User: The target is a phosphopantetheine-binding protein from Halorhodospira, and the binder is a nanobody.

Target sequence: MTEETEARIERALREALTEIVPEADVGRLDAERTLHAQLGLDSVDFLRFQAALERTAGVSIPGAHGYRLATLDGCRRYLREKLLAG

Starting nanobody, our first template: EVQLVESGGGLVQTGGSLRLSCTASGSISSIIAAGWYRQVPGTQYELVAGIVSSGETYYEDSVKGRFTISRDNAKNTLYLQMNSLKPEDTGMYYCAGDFRGGPHPSWGQGTQVTVSS

The predicted pose of the binder on its target:
Amino acid sequence: MTEETEARIERALREALTEIVPEADVGRLDAERTLHAQLGLDSVDFLRFQAALERTAGVSIPGAHGYRLATLDGCRRYLREKLLAG
Amino acid sequence: EVQLVESGGGLVQTGGSLRLSCTASGSISSIIAAGWYRQVPGTQYELVAGIVSSGETYYEDSVKGRFTISRDNAKNTLYLQMNSLKPEDTGMYYCAGDFRGGPHPSWGQGTQVTVSS
Repeated sequence: MTEETEARIERALREALTEIVPEADVGRLDAERTLHAQLGLDSVDFLRFQAALERTAGVSIPGAHGYRLATLDGCRRYLREKLLAG
Repeated sequence: EVQLVESGGGLVQTGGSLRLSCTASGSISSIIAAGWYRQVPGTQYELVAGIVSSGETYYEDSVKGRFTISRDNAKNTLYLQMNSLKPEDTGMYYCAGDFRGGPHPSWGQGTQVTVSS
């Protein structure tokens, strides 16, 4: 995994999260706990986050993959897979 | 590779209960994330409940307080306990999972839940 890919992933996550929760600080989130609990997201908020992440990361995220995006670690793992697969 | 098999669906009356099971060929303790989806024909899939590796759970707003997702590592099984069922809970239910050390399994055939009024 290259530093460029990791930087792209972190930027995409920060941009997508702040679109939904403008005051979110990715560096303060527990990477293994849910975004739902840490940021007070309801189900609509989470769907908006998924759509935002599609745009900011430049990848397609099928709705059936939402369960993989519940934590920061999950998002990072998912995006690494997507970006390596092209 | 992990294979998932859903079971436990059926026909129940409004107010009834069902317990869905999702059995994995590998260890459930290796799970990074899992969830239950449902689909009413002609609609998009809806994620109704999820669980992450820490054991933390989350739910679609319309099922909070009525559905409980859980896992039983001894039986390699993921459960969805569905209480106080309503006609709008009718649909085909699918189990999905992301597991350490393997490609993600395709969803199974699903299990039908029908709630009559």

The complexes and the binding outcomes discussed here are all predictions from computed models, not measurements. How does A34G, in CDR1, change affinity for the target?

Reply: Probably lowers it. A34 only grazes the target's Y67, and G34 does the same, so the listed contacts don't account for the decline. Glycine does make a loop more flexible, which may contribute. The template keeps A34.

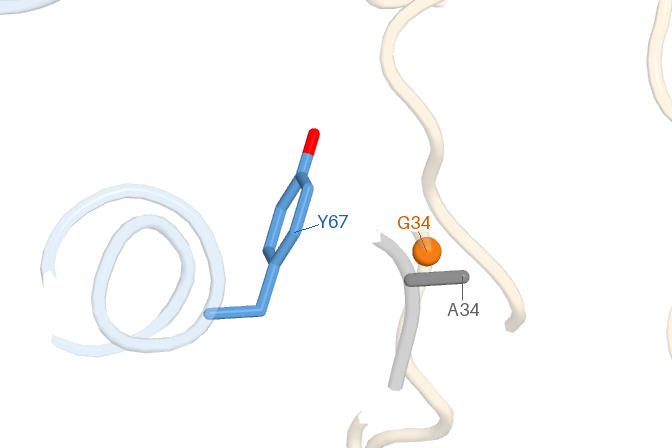
A34G in close-up, with the old side chain in gray, the new one in orange and the target's Y67 in blue. Dashes in these pictures mark polar contacts in a single prediction; the text counts only contacts that most of the models share.

User: Is the A33R, A96M variant worth synthesizing if my goal is stronger predicted binding? One swap is in CDR1, the other in CDR3.

Reply: No, it probably binds much worse. In the template, both alanines rest against the target's Y67. With the two larger side chains, the model no longer settles on a trustworthy pose. Crowding around Y67 is a plausible cause, but the swaps came together, so neither can be blamed alone. Both alanines stay.

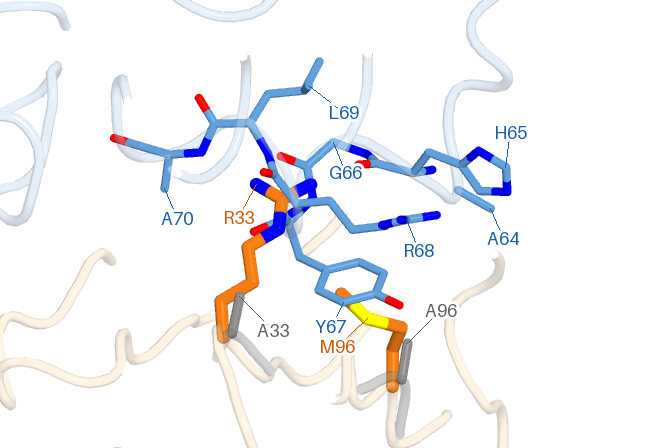
A33R and A96M laid onto the earlier design's pose, near target residues A64 to A70.

User: Rate E56S, in CDR2, as a modification to the binder's binding.

Reply: Harmful, most likely, and by a large margin. E56 forms a salt bridge with the target's R33, and its side chain hydrogen-bonds to T34, including T34's backbone. Serine is shorter and uncharged, so it cannot replace that salt bridge, which probably explains why the predicted pose becomes unreliable. E56 stays in the template.

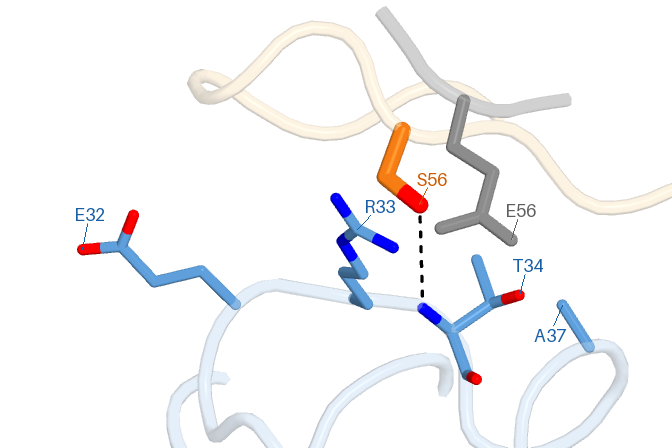
E56S beside the target's E32, R33, T34 and A37.

User: Should I expect S54N plus Y58F, both in CDR2, to boost binding?

Reply: Yes, a boost is likely. S54 makes only slight contact with the target's E32, whereas N54 hydrogen-bonds to E32's backbone through its side chain. F58 keeps Y58's place against H36 and A70 without the hydroxyl. Nearby, the binder's D61 gains contacts with S43, while E56 loses one hydrogen bond to T34 but keeps its salt bridge. The new amide contact may help, though the pair was modelled together and the credit can't be divided. Both swaps enter the template.

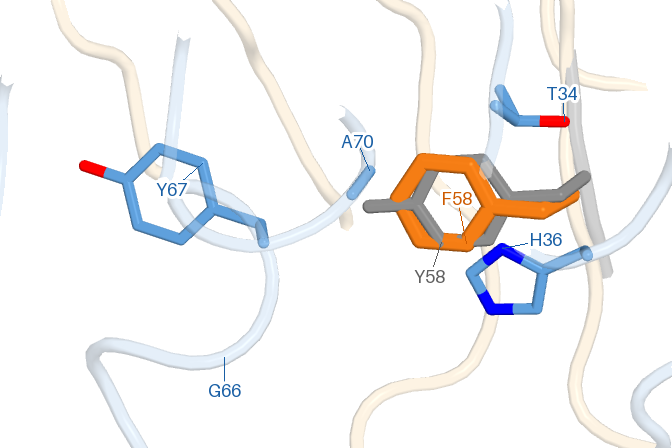
Y58F, with the target's T34, H36, G66, Y67 and A70.

User: Would you kindly tell me whether the D98L variant, changed in CDR3, is a gain or a loss for binding, in your view?

Reply: Seemingly a loss, and a large one. D98 forms salt bridges with two target arginines, R68 and R77. Leucine is similar in size but has no charge, so both salt bridges must go, and the model finds no dependable pose. The likely lesson is that this spot needs a negative charge. D98 remains.

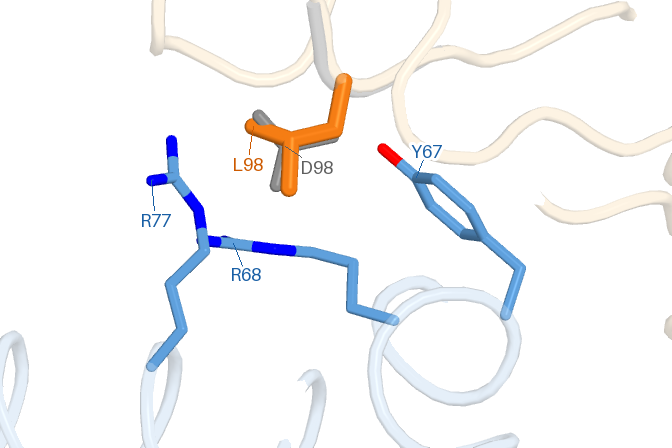
D98L laid onto the earlier design's pose, by the target's Y67, R68 and R77.

User: Does P105F, also in CDR3, weaken binding?

Reply: Yes, it does, and severely, by prediction. P105 sits against the target's R68. Phenylalanine is bulkier and lacks proline's rigid ring, so it may disturb both the fit and the loop's shape, but with no reliable pose for the variant, that remains a guess. The template keeps P105.

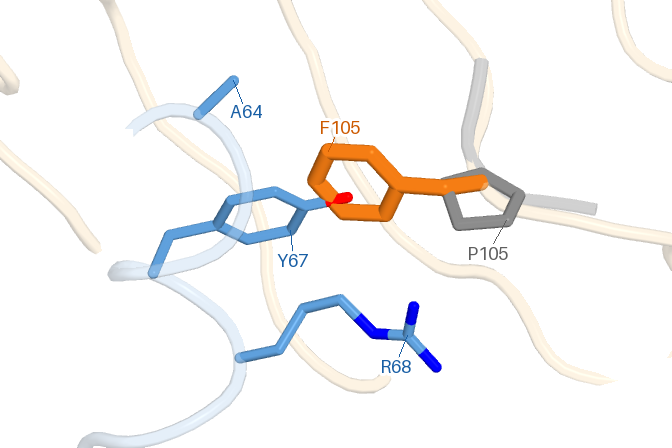
P105F laid onto the earlier design's pose, near the target's A64, Y67 and R68.

User: How does the CDR1 pair I32V and A34E change affinity for the target?

Reply: Probably lowers it. V32 still touches the target's R77, and E34 grazes Y67 just as A34 did. The binder's H104 even gains a hydrogen bond to R68, while D61 loses its backbone hydrogen bond to S43. Valine's smaller side chain may fill the space by R77 less well, but the contacts don't settle which swap does the harm. Neither is kept.

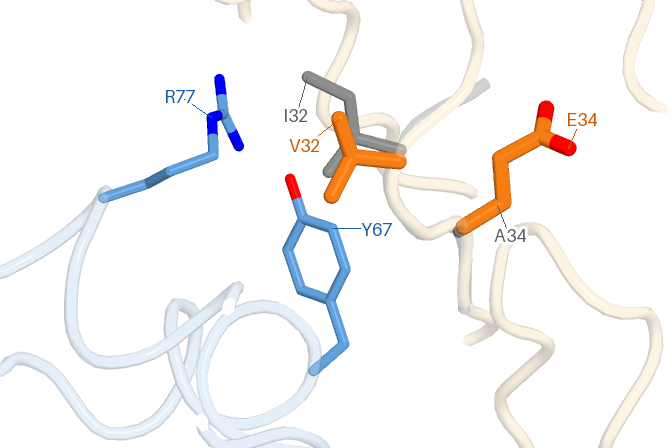
I32V and A34E, with the target's Y67 and R77.

User: Is the G97S, D98Y variant worth synthesizing if I want a better predicted binder? Both positions are in CDR3.

Reply: No, it probably binds far worse. G97 offers a backbone hydrogen bond to the target's Y67, and D98 holds R68 and R77 through salt bridges. Tyrosine carries no negative charge to pair with those arginines, which fits the poor result for D98L. What G97S adds to the damage can't be separated here. The template is unchanged.

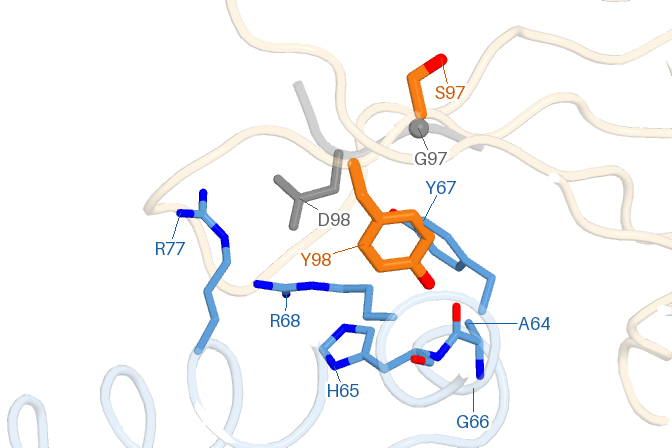
G97S and D98Y laid onto the earlier design's pose, near target residues A64 to R68 and R77.

User: Rate D98E as a modification to the binder's binding.

Reply: Beneficial, most likely. E98 keeps the salt bridges to the target's R68 and R77, with the same charge on a side chain one carbon longer. Around it, the binder's Y37 gains a hydrogen bond to G63's backbone, and H104 gains one to R68. The extra reach may suit the two arginines better. E98 joins S54N and Y58F in the template.

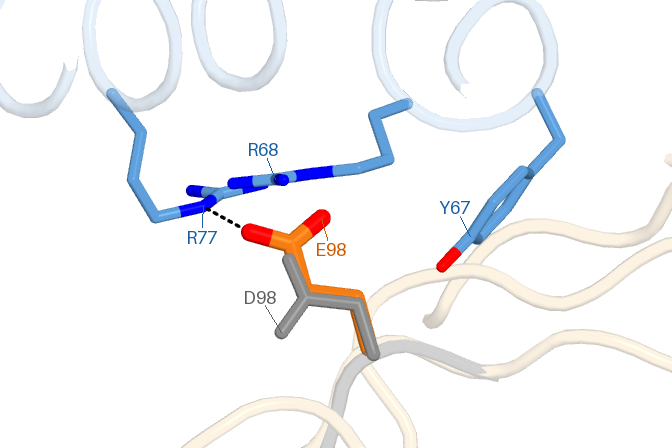
D98E facing the target's Y67, R68 and R77.

User: Should I expect A34T to boost binding?

Reply: No, expect no real change. T34 grazes the target's Y67 much as A34 does. A few contacts appear elsewhere, including a hydrogen bond from the binder's E56 to the target's T34, yet they don't translate into a predicted gain. A small polar side chain seems tolerated in this spot. The template keeps A34.

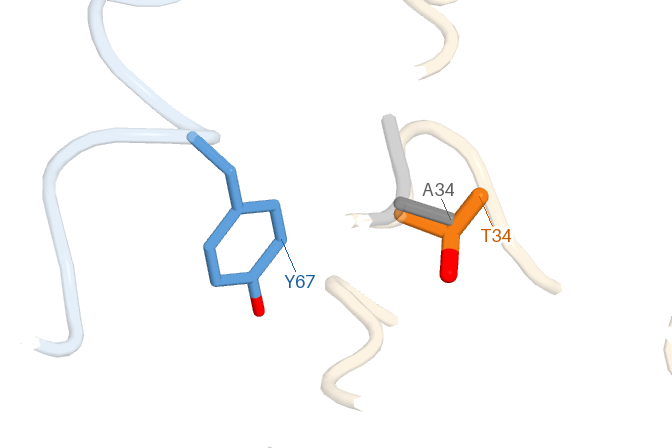
A34T beside the target's Y67.

User: Would you kindly tell me whether V52Y, in CDR2, is a gain or a loss for binding, in your view?

Reply: Seemingly a loss, and a heavy one. V52 is a compact, greasy side chain resting against the target's T34 and T71. Tyrosine is much larger, and there is probably no room for it beside those threonines. The predicted pose can't be trusted, so the clash is inferred, not seen. V52 stays.

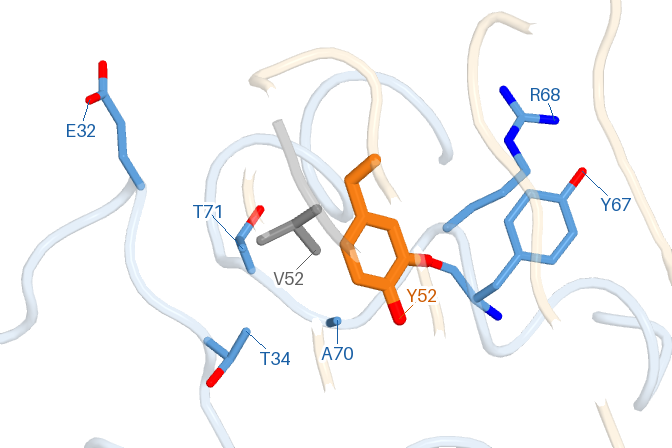
V52Y, with the target's E32, T34, Y67, R68, A70 and T71.

User: Does A33G weaken binding?

Reply: Yes, it does, by prediction. A33's methyl group sits against the target's Y67, and G33 leaves only a faint contact there. The binder's E56 also loses its salt bridge with R33, although it gains a hydrogen bond to T34, and E98 picks up a backbone hydrogen bond to Y67. Losing the methyl contact probably matters, even though it is small. A33 remains in the template.

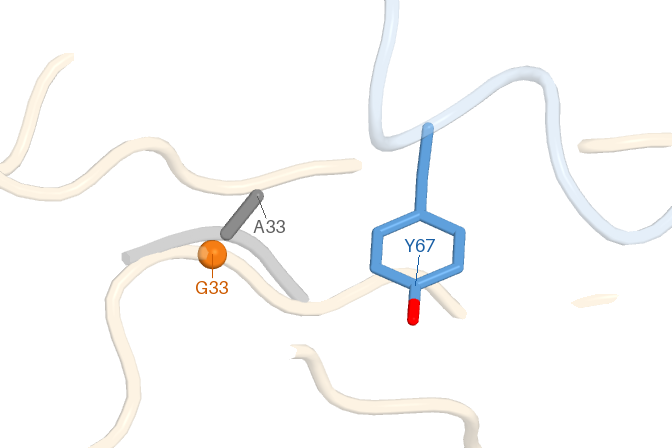
A33G at the target's Y67.

User: How does G97W change affinity for the target?

Reply: Probably leaves it about unchanged. The hydrogen bond to the target's Y67 comes from the binder's backbone at this position, so it survives the change of side chain. E98 gains contact with Y67 as well, but the prediction doesn't improve. Even a large aromatic group seems to be accommodated, without paying for itself. G97 is retained.

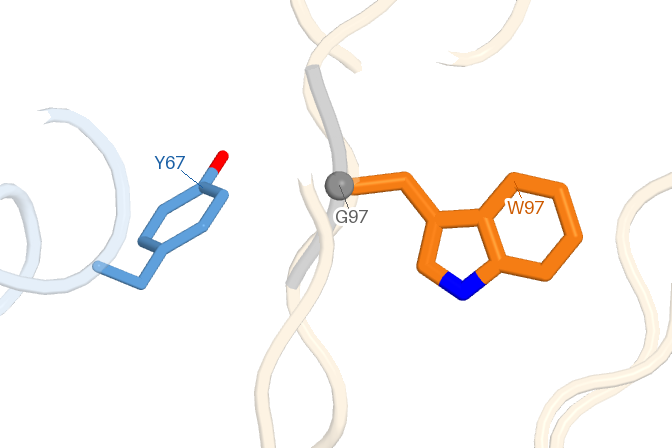
G97W and the target's Y67.

User: Is the G35D variant, changed in CDR1, worth synthesizing if I'm after a gain in predicted affinity?

Reply: No, it probably binds far worse. G35 has only slight contact with the target's Y67, so little is lost there directly. Aspartate brings both bulk and a negative charge to a place that had no side chain, and that may upset the binder's own packing. The contacts alone can't confirm it. G35 stays.

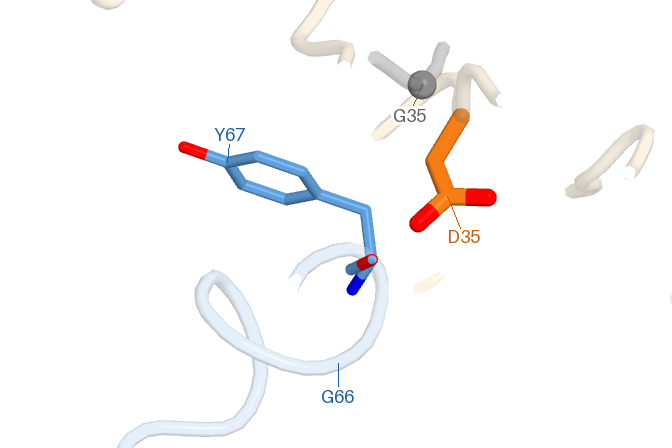
G35D near the target's G66 and Y67.

User: Rate the CDR1 pair I32E and A33L as a modification to the binder's binding.

Reply: Harmful, most likely, and strongly so. I32 lies along the target's R77, and A33 against Y67. A glutamate could in principle attract R77, but any such benefit doesn't rescue the pair. Leucine may be too bulky for A33's place by Y67, though the two effects can't be told apart. The template keeps I32 and A33.

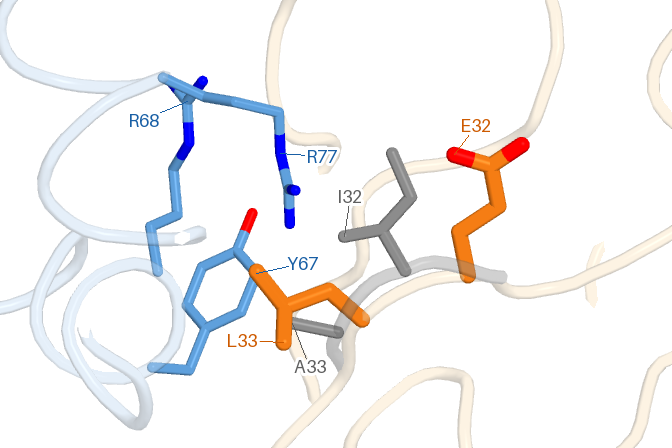
I32E and A33L, with the target's Y67, R68 and R77.

User: Should I expect E98Y to boost binding?

Reply: No, expect a steep decline. E98 reaches the target's R68 and R77 with its negative charge, and tyrosine gives up both salt bridges. This swap stands alone, so it shows that tyrosine at 98 is enough to spoil the prediction without any change at G97. E98 stays in the template.

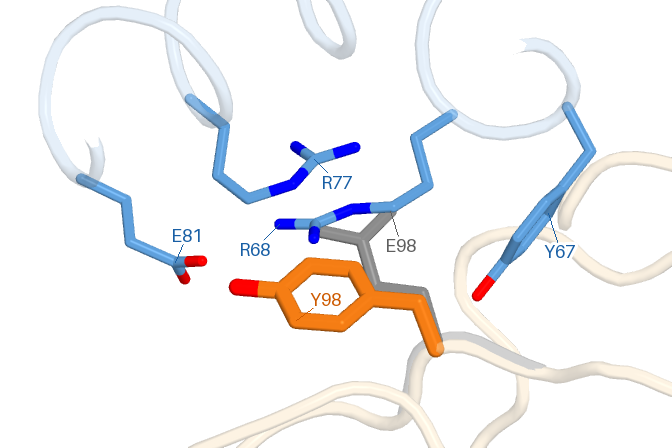
E98Y laid onto the earlier design's pose, near the target's Y67, R68, R77 and E81.

User: Would you kindly tell me whether A96S, in CDR3, is a gain or a loss for binding, in your view?

Reply: Seemingly a loss, and a large one, which is surprising. S96 keeps A96's contact with the target's Y67 and even adds a hydrogen bond to it. On contacts alone this looks like an improvement, so they don't explain the result. Placing a polar group in a snug, greasy spot may carry a cost that the contacts miss. A96 stays.

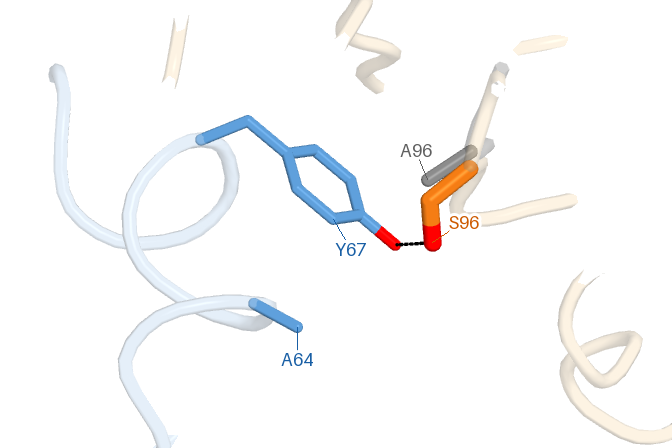
A96S by the target's A64 and Y67.

User: Does A96I weaken binding?

Reply: No, binding looks about the same, by prediction. I96 still rests against the target's Y67, and the binder's E98 now touches Y67 too. The larger greasy side chain seems to be tolerated where the small polar serine was not, but it brings no clear advantage. The template keeps A96.

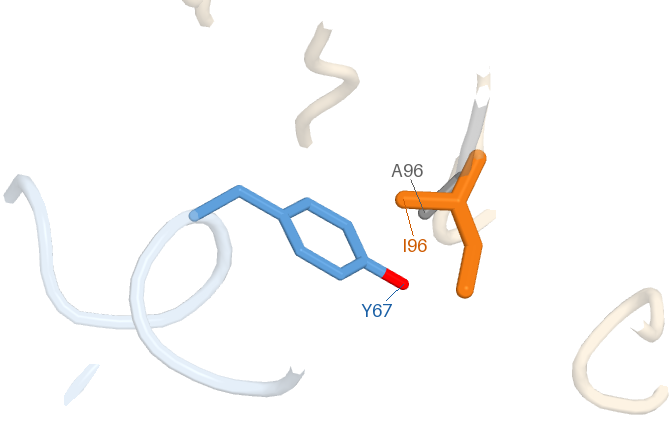
A96I against the target's Y67.

User: How does I32L change affinity for the target?

Reply: Probably raises it. L32 stays greasy and the same size as I32, and still lies against the target's R77. Its differently branched shape may let the neighbourhood settle better: E98 now adds a backbone hydrogen bond to Y67 and rests against it. L32 goes into the template.

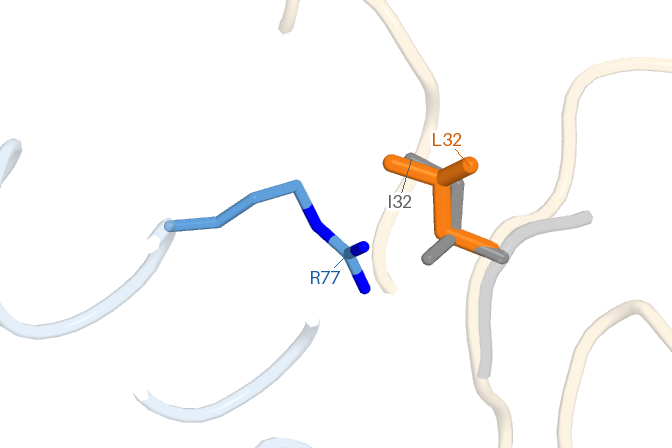
I32L alongside the target's R77.

User: Which design comes out on top overall?

Reply: The one carrying I32L, S54N, Y58F and D98E, which is predicted to bind far better than the starting nanobody.

Final sequence: EVQLVESGGGLVQTGGSLRLSCTASGSISSILAAGWYRQVPGTQYELVAGIVSNGETFYEDSVKGRFTISRDNAKNTLYLQMNSLKPEDTGMYYCAGEFRGGPHPSWGQGTQVTVSS

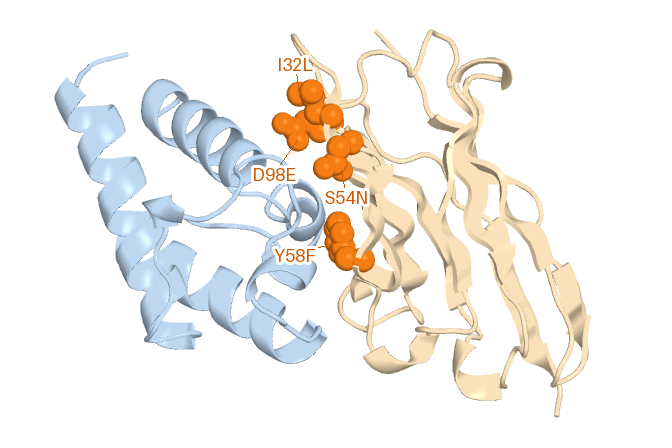
The whole final complex, with the target in pale blue, the binder in pale orange and the side chains that differ from the start as orange spheres.

User: What does this target want from a binder?

Reply: The predictions favor negative charge opposite its arginines. Position 98 should be acidic, with glutamate ahead of aspartate, to pair with R68 and R77; leucine and tyrosine both fail there. E56 does a similar job at R33 and T34, and serine can't stand in for it.

Around the target's Y67, the binder does best with a close, modest fit. At 33, keep alanine: glycine is worse, and arginine and leucine each appear in failed pairs. At 96, alanine or isoleucine serves, while serine is predicted to hurt badly. G97 contributes through its backbone, so even tryptophan is tolerated, without gain.

By R77, position 32 favors leucine over isoleucine; valine and glutamate appear only in losing pairs, so their own effects are uncertain. In CDR2, keep V52 compact against T34 and T71. N54 and F58 look like a good pair beside E32, H36 and A70, though their shares of the gain are unknown.

Finally, avoid disturbing G35 and P105, where the single swaps tried are predicted to be very costly. A34 accepts threonine but gains nothing from it, and glycine there looks worse.